# Changing an antibody Fv against a bacterial cupin

Target, a bacterial cupin: MATHFTVPHAHFTTGMSVYPVGEGAPMHKHNCDEQVTLLEGTGECEIGGVITPLAYLDSTYIPAGIFHCFRNMGTTPMRILWVYDTVRVTRTFAADGIEVEHLSPADLMGNALSQ

Starting Fv (heavy chain H: and light chain L:, each numbered sequentially): VH: EVQLVESGGGLIQPGGSLRLSCAASGLTLRKYAMSWVRQAPGKGLEWVSVILGESNTSYADSVKGRFTISRDNSKNTLYLQMNSLRAEDTAVYYCARQSNGLPSWGQGTLVTVSS VL: DIQMTQSPSSLSASVGDRVTITCQASQDIDTALNWYQQKPGKAPKLLIYDASKLKTGVPSRFSGSGSGTDFTFTISSLQPEDIATYYCQQGWEAPLTFGQGTRLEIK

Predicted starting complex, target first:
Amino acid sequence: MATHFTVPHAHFTTGMSVYPVGEGAPMHKHNCDEQVTLLEGTGECEIGGVITPLAYLDSTYIPAGIFHCFRNMGTTPMRILWVYDTVRVTRTFAADGIEVEHLSPADLMGNALSQ
Amino acid sequence: EVQLVESGGGLIQPGGSLRLSCAASGLTLRKYAMSWVRQAPGKGLEWVSVILGESNTSYADSVKGRFTISRDNSKNTLYLQMNSLRAEDTAVYYCARQSNGLPSWGQGTLVTVSS
Amino acid sequence: DIQMTQSPSSLSASVGDRVTITCQASQDIDTALNWYQQKPGKAPKLLIYDASKLKTGVPSRFSGSGSGTDFTFTISSLQPEDIATYYCQQGWEAPLTFGQGTRLEIK
Repeated sequence: MATHFTVPHAHFTTGMSVYPVGEGAPMHKHNCDEQVTLLEGTGECEIGGVITPLAYLDSTYIPAGIFHCFRNMGTTPMRILWVYDTVRVTRTFAADGIEVEHLSPADLMGNALSQ
Repeated sequence: EVQLVESGGGLIQPGGSLRLSCAASGLTLRKYAMSWVRQAPGKGLEWVSVILGESNTSYADSVKGRFTISRDNSKNTLYLQMNSLRAEDTAVYYCARQSNGLPSWGQGTLVTVSS
Repeated sequence: DIQMTQSPSSLSASVGDRVTITCQASQDIDTALNWYQQKPGKAPKLLIYDASKLKTGVPSRFSGSGSGTDFTFTISSLQPEDIATYYCQQGWEAPLTFGQGTRLEIK
């Protein structure tokens, strides 16, 4: 599940996602830089092929165009805070190579490709 | 095509031990959370255990301390070591890929614990 | 631990009927609720995940809804091949508990 905030005149996009047991963000890239911080649970990220475990409040930097994913590695929900450095965010999923607008119906279907 | 094939079930006396195996094909077990679920004859489904990552595990209270979930990634095989077996452990045991729900199941293997 | 209470425990309906099964979680599980169909002698089959999303290949007569603690599974027009036991399961946190099941029969 994803929740995001937009304010007038913002130059960035931010929100939170919660991943239950066995879930995560599928492999994708985006048109902008992203920071992701672990807020709850146990996780790992794979960024440019490098897998790194995440502890509470660890933050990652993900350059535009670099494939990455996040995986819940625990037995409780994983919560992440994400910040994109632009207001118009697109995501391209590795599984199908299709670029979609963030949080559009197509983006939400792309998250289900891991099923 | 994902296939999960359980083996190792059979008849065992109370107090005995048994190791179930779940051989996977069409998926790389290392990448996925995996669960065991059991069903006593004529009864409902009971979740038994999950393994995520290298060693993050959880167990139903009814089996804690007696059962151990593990996997051997080089053999692409999931295991359930069952010790100190009791009559109430009699069930068909299924392995399943843990994701958003359990999208892939094996056919099950019957464990009968009886004198 | 999160308890899942399924209702009813059994039900009979006629072909073409709308069938509704409910599942209640003992605490908020957001949308982490899954529905399974199990036919006699077979492994369970995932129908619906994340409360409302149909798994690929599942007929559109099956649907799910709800969030938080109260969830509903519906068969819009019952078919003869839908005879089965249906289970809900929460996926929010381990232990990943199942409801007790609903046995569905055709009149």

All structures and binding outcomes here come from computational prediction, not from measurement.

## Trial 1

Q: What happens with phenylalanine in place of H:Leu52 and alanine in place of H:Ser99?

A: The modelled interface deteriorates sharply, leaving no reliable placement of the Fv. In the parent, the best design so far, H:Leu52 of CDR-H2 rests against target Val21, Met73 and Gly74, while H:Ser99 only grazes the target. A rigid ring may not fit the leucine's space, but neither change is tested alone.

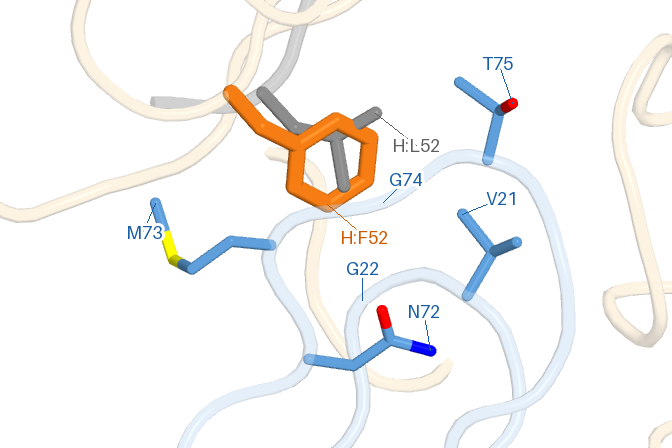
Phenylalanine in place of H:Leu52 near target Val21, Met73 and Gly74, with the old side chain gray, the new one orange and target residues blue. Each close-up shows one of several predicted models, with close polar atoms joined by dashes; the discussion ignores those that don't recur across predictions.

## Trial 2

Q: What about glutamine in place of L:Lys55 and aspartate in place of L:Gly91?

A: The modelled interface improves, and this becomes the parent. Position L:55 makes no lasting contact before or after. In CDR-L3, L:Asp91 keeps glycine's backbone hydrogen bond to target Val21, but both it and L:Asp50 now lie near the like-charged target Glu23. That should be unfavorable, so the contacts do not explain the gain.

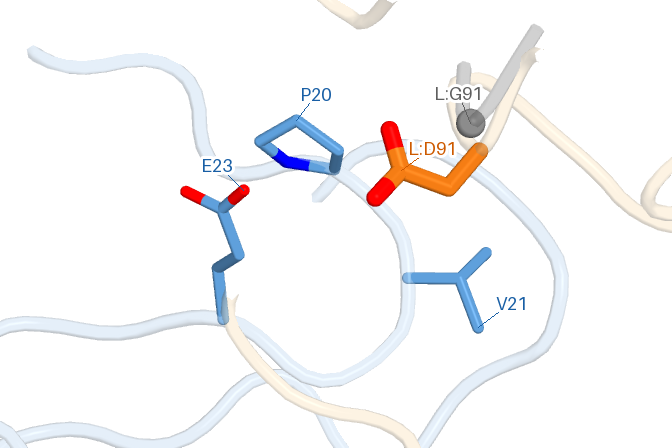
Aspartate in place of L:Gly91, with target Pro20, Val21 and Glu23.

## Trial 3

Q: How does the Fv fare with aspartate in place of H:Lys31 and asparagine in place of H:Arg97?

A: The modelled interface deteriorates, so the parent stays. Aspartate might be expected to attract target Arg71, yet it only brushes it, as lysine did. H:Asn97 loses arginine's faint contact with target Gln115. Such marginal contacts offer little explanation.

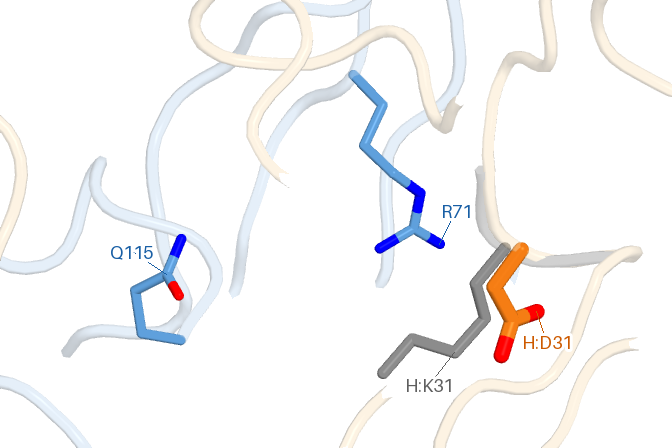
Aspartate in place of H:Lys31, with target Arg71 and Gln115.

## Trial 4

Q: What does arginine in place of H:Tyr32 do?

A: It makes the modelled interface deteriorate and is dropped. Neither residue touches the target consistently, although H:Leu52 gains packing on target Val21 and L:Thr31 on target Met1. The tyrosine may help shape CDR-H1, but the contacts do not show this.

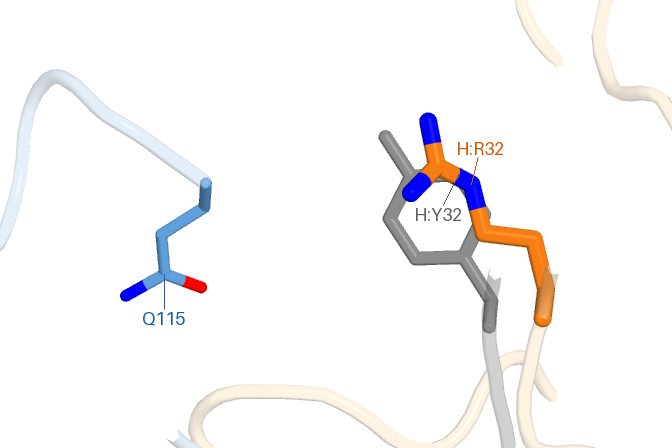
Arginine in place of H:Tyr32, with target Gln115.

## Trial 5

Q: What follows from glycine in place of H:Lys31 and threonine in place of H:Asn56?

A: The modelled interface holds about level, and the parent stays. Position H:31 still just skims target Arg71. The shorter threonine loses asparagine's hydrogen bond to the target Met73 backbone. Possibly in compensation, H:Gln98 bonds to the target Val21 backbone and L:Asp50 no longer sits close to target Glu23.

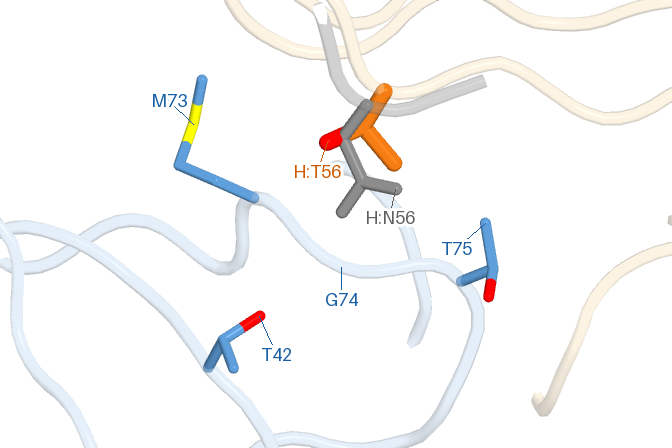
Threonine in place of H:Asn56, with target Thr42, Met73, Gly74 and Thr75.

## Trial 6

Q: And isoleucine in place of H:Tyr32, with histidine in place of H:Ser58?

A: The modelled interface deteriorates, and neither is kept. Histidine leans on target Thr75, which serine hardly reached, while position H:32 remains out of steady contact. Losing the tyrosine may be the cost, as in trial 4, but the histidine cannot be ruled out.

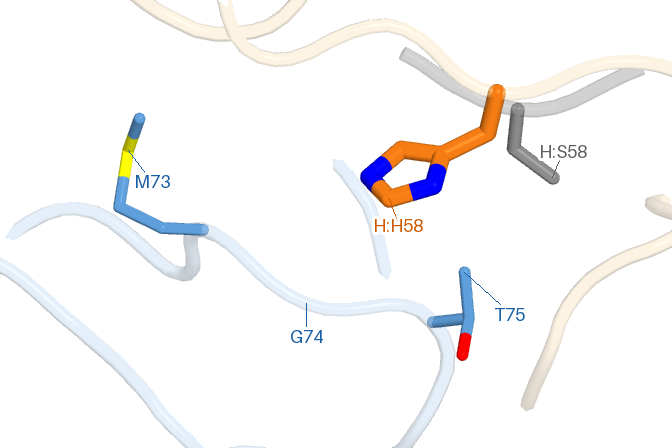
Histidine in place of H:Ser58, with target Met73, Gly74 and Thr75, the old binder overlaid on the new pose.

## Trial 7

Q: What comes of serine in place of H:Arg97 and tyrosine in place of L:Trp92?

A: Little changes in the modelled interface, so the parent stays. Serine gives up the slight contact with target Gln115. Tryptophan spanned target Val18 and Pro77, whereas the smaller tyrosine covers only the proline. Aromatic rings pack well against proline, which may be enough here.

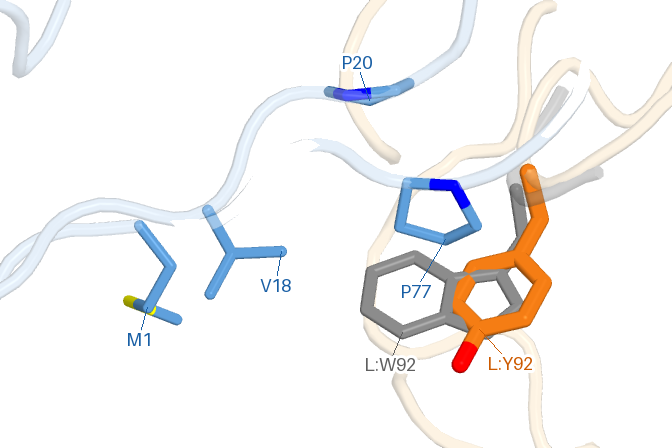
Tyrosine in place of L:Trp92, with target Met1, Val18, Pro20 and Pro77.

## Trial 8

Q: What is the effect of leucine in place of H:Gly101?

A: The modelled interface improves, giving a new parent. Glycine at this CDR-H3 position scarcely met target Glu23, whereas leucine reaches Asn111 and Ala112 in the target's C-terminal stretch, probably burying more surface. H:Asn100 also gains a backbone hydrogen bond to target Glu23, and L:Asp91 settles against target Pro20.

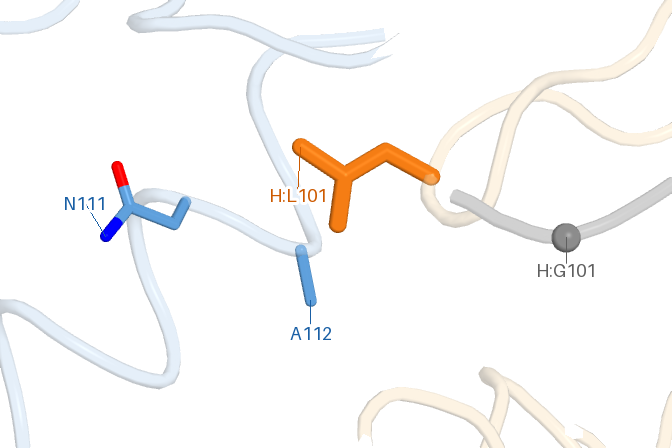
Leucine in place of H:Gly101, with target Asn111 and Ala112, the old binder overlaid on the new pose.

## Trial 9

Q: What about valine in place of L:Thr31 and glutamate in place of L:Asp50?

A: The modelled interface is essentially unchanged, and the parent stays. Both positions go from no stable contact to packing on target Met1, as L:Asp30 now does too. Chain ends are often mobile, which may be why this adds little.

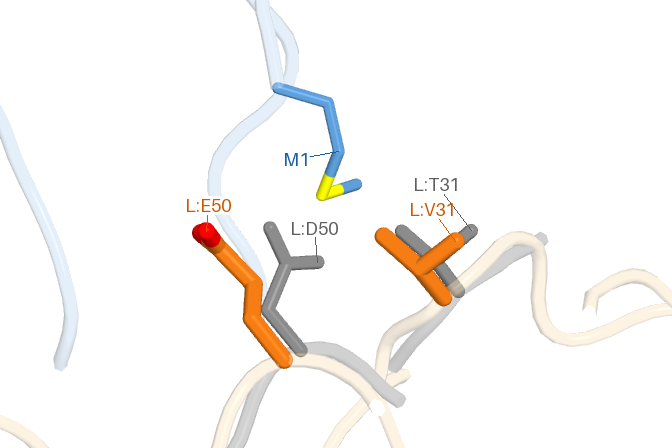
Glutamate in place of L:Asp50 and valine in place of L:Thr31, with target Met1.

## Trial 10

Q: What happens on returning to glycine in place of L:Asp91?

A: The modelled interface deteriorates badly, with no dependable pose, and the parent stays. Aspartate packed on target Pro20 and bonded through its backbone to target Val21. In this parent it matters despite its charge, perhaps because a side chain fills space and steadies a backbone that glycine leaves flexible.

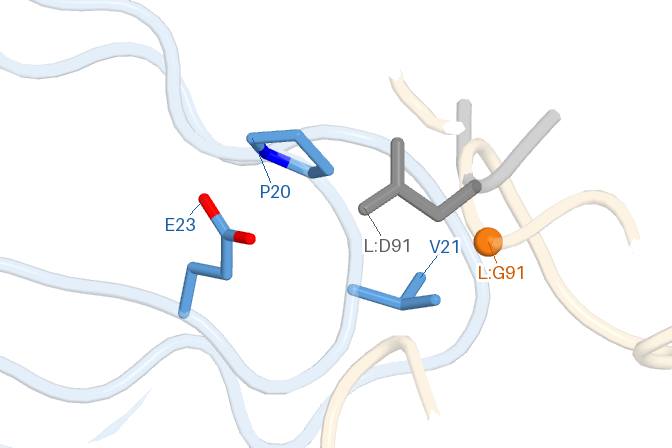
Glycine in place of L:Asp91, with target Pro20, Val21 and Glu23.

## Trial 11

Q: How do leucine in place of H:Tyr32 and tryptophan in place of H:Gly53 fare?

A: The modelled interface deteriorates sharply, and both are dropped. Tyrosine and glycine each grazed target Met73. Leucine loses that touch, while tryptophan spreads over target Glu44, Ile51, Arg71 and Met73. Meanwhile H:Arg30 loses its salt bridge to target Glu44, and H:Lys31 and H:Leu52 lose packing, suggesting that the ring displaces useful neighbors.

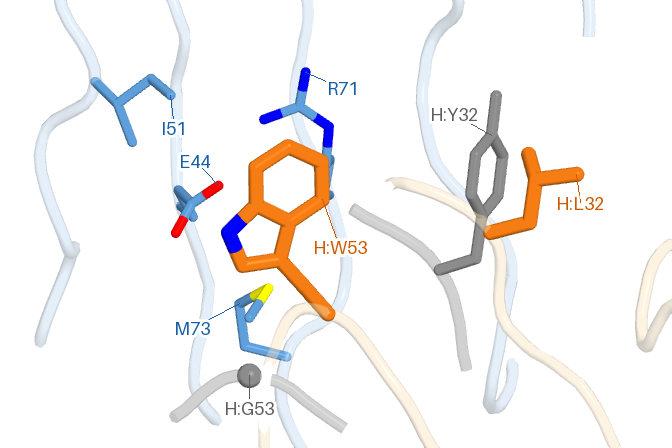
Tryptophan in place of H:Gly53 and leucine in place of H:Tyr32, with target Glu44, Ile51, Arg71 and Met73.

## Trial 12

Q: What follows from isoleucine in place of L:Ala32 and tyrosine in place of L:Ala94?

A: There is a large deterioration in the modelled interface, so the parent stays. Isoleucine adds target Met1 and Pro77 to alanine's contact with Pro20. Tyrosine keeps the backbone bond and packing with target Thr75 and also reaches Val21. However, H:Arg30 loses target Glu44 and H:Lys31 leaves target Arg71, so the combined bulk may shift the whole Fv.

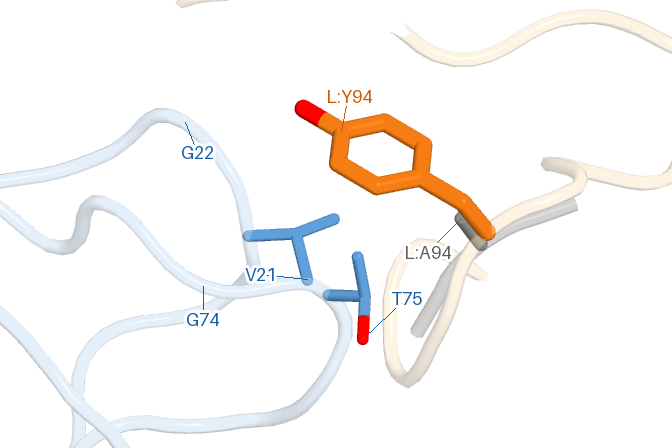
Tyrosine in place of L:Ala94, with target Val21, Gly22, Gly74 and Thr75.

## Trial 13

Q: And phenylalanine in place of H:Gly53, with isoleucine in place of L:Thr31?

A: Again the modelled interface deteriorates steeply, and neither is kept. Phenylalanine presses on target Arg71 and Met73, and isoleucine picks up target Met1. H:Lys31 loses its salt bridge to target Glu46 and its packing on Arg71. As in trial 11, a ring at H:53 may crowd CDR-H1, though neither ring is tested alone.

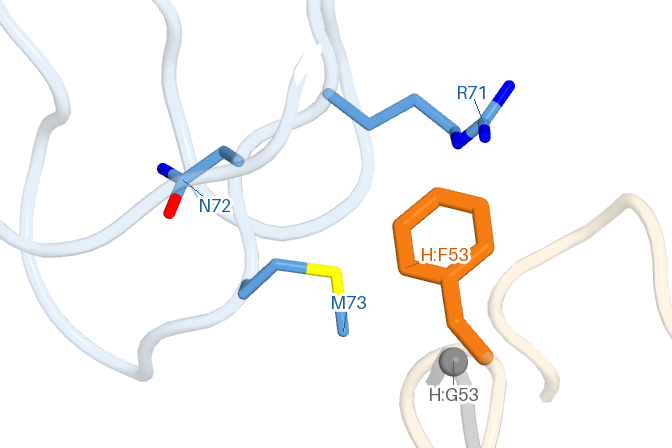
Phenylalanine in place of H:Gly53, with target Arg71, Asn72 and Met73, the old binder overlaid on the new pose.

## Trial 14

Q: What comes of glycine in place of H:Leu101 and phenylalanine in place of L:Leu96?

A: The modelled interface deteriorates severely, yielding no trustworthy pose, and the parent stays. H:Leu101 lay against target Asn111 and Ala112, and L:Leu96 against target Val21. This variant differs from the well-placed trial 2 design only by L:Phe96, which suggests that the ring fits poorly beside Val21.

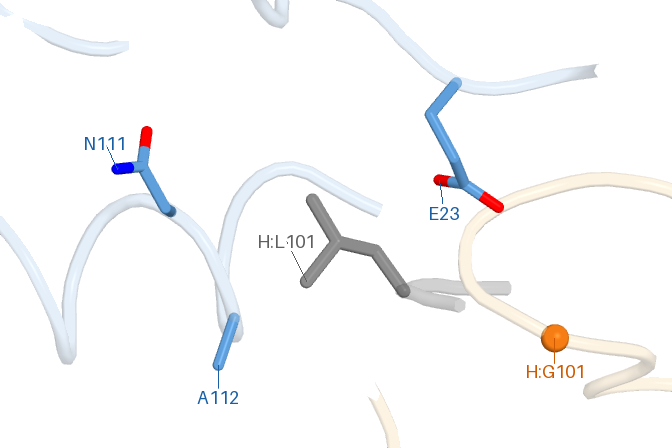
Glycine in place of H:Leu101, with target Glu23, Asn111 and Ala112, the variant overlaid on the earlier design's pose.

## Trial 15

Q: What do lysine in place of L:Asp91 and valine in place of L:Ala94 do?

A: The modelled interface improves, and both are kept. Lysine gives up packing on target Pro20 but retains the backbone bond to Val21 and turns the repulsion with Glu23 into a salt bridge. Valine preserves alanine's backbone bond and packing with target Thr75. The charge reversal is a plausible cause, though valine's share is not separated.

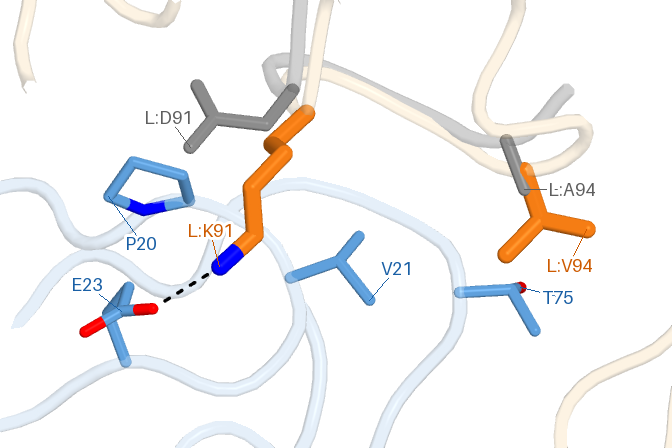
Lysine in place of L:Asp91 and valine in place of L:Ala94, with target Pro20, Val21, Glu23 and Thr75.

## The resulting design

The trial 15 design is the best overall, with a confidently modelled interface far better than the starting one. It carries H:Leu101, L:Gln55, L:Lys91 and L:Val94.

Final sequence: VH: EVQLVESGGGLIQPGGSLRLSCAASGLTLRKYAMSWVRQAPGKGLEWVSVILGESNTSYADSVKGRFTISRDNSKNTLYLQMNSLRAEDTAVYYCARQSNLLPSWGQGTLVTVSS VL: DIQMTQSPSSLSASVGDRVTITCQASQDIDTALNWYQQKPGKAPKLLIYDASKLQTGVPSRFSGSGSGTDFTFTISSLQPEDIATYYCQQKWEVPLTFGQGTRLEIK

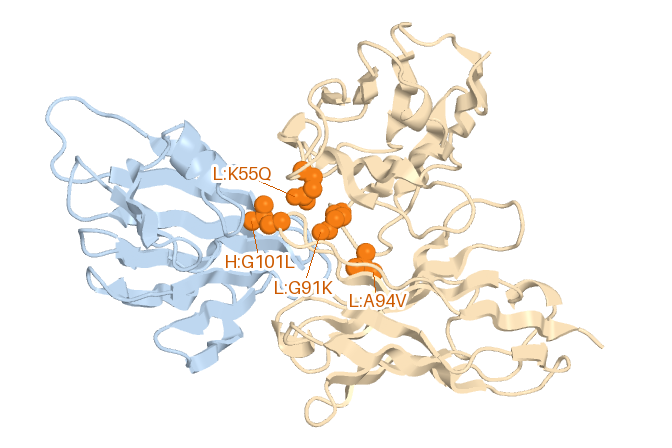
The whole final complex, target pale blue and binder pale orange, with side chains that differ from the start as orange spheres.

## What this target wants

The predictions favor a binder that grips the target's Pro20–Val21 and Met73–Pro77 loops. CDR-L3 supplies backbone hydrogen bonds from L:91 to target Val21 and from L:94 to target Thr75. The best design has a positive side chain at L:91 facing target Glu23, a compact one at L:94, and an aromatic at L:92 over target Pro77. Leucines at H:52 and L:96 flank target Val21, and little L:Ala32 meets target Pro20.

On the heavy chain, the predictions favor leucine at H:101 reaching target Asn111, alongside H:Asn100 at target Glu23. They also favor keeping the salt bridges from H:Arg30 to target Glu44 and from H:Lys31 to target Glu46. The bond from H:Asn56 to target Met73 seems more dispensable.

They argue against glycine at L:91 and against replacing H:Tyr32. Rings at H:52, H:53, L:94 and L:96, or extra bulk at L:32, also look risky, although these are tried only in paired changes. Added contact, as with target Met1, is not enough by itself, and it looks especially costly when an existing salt bridge is lost.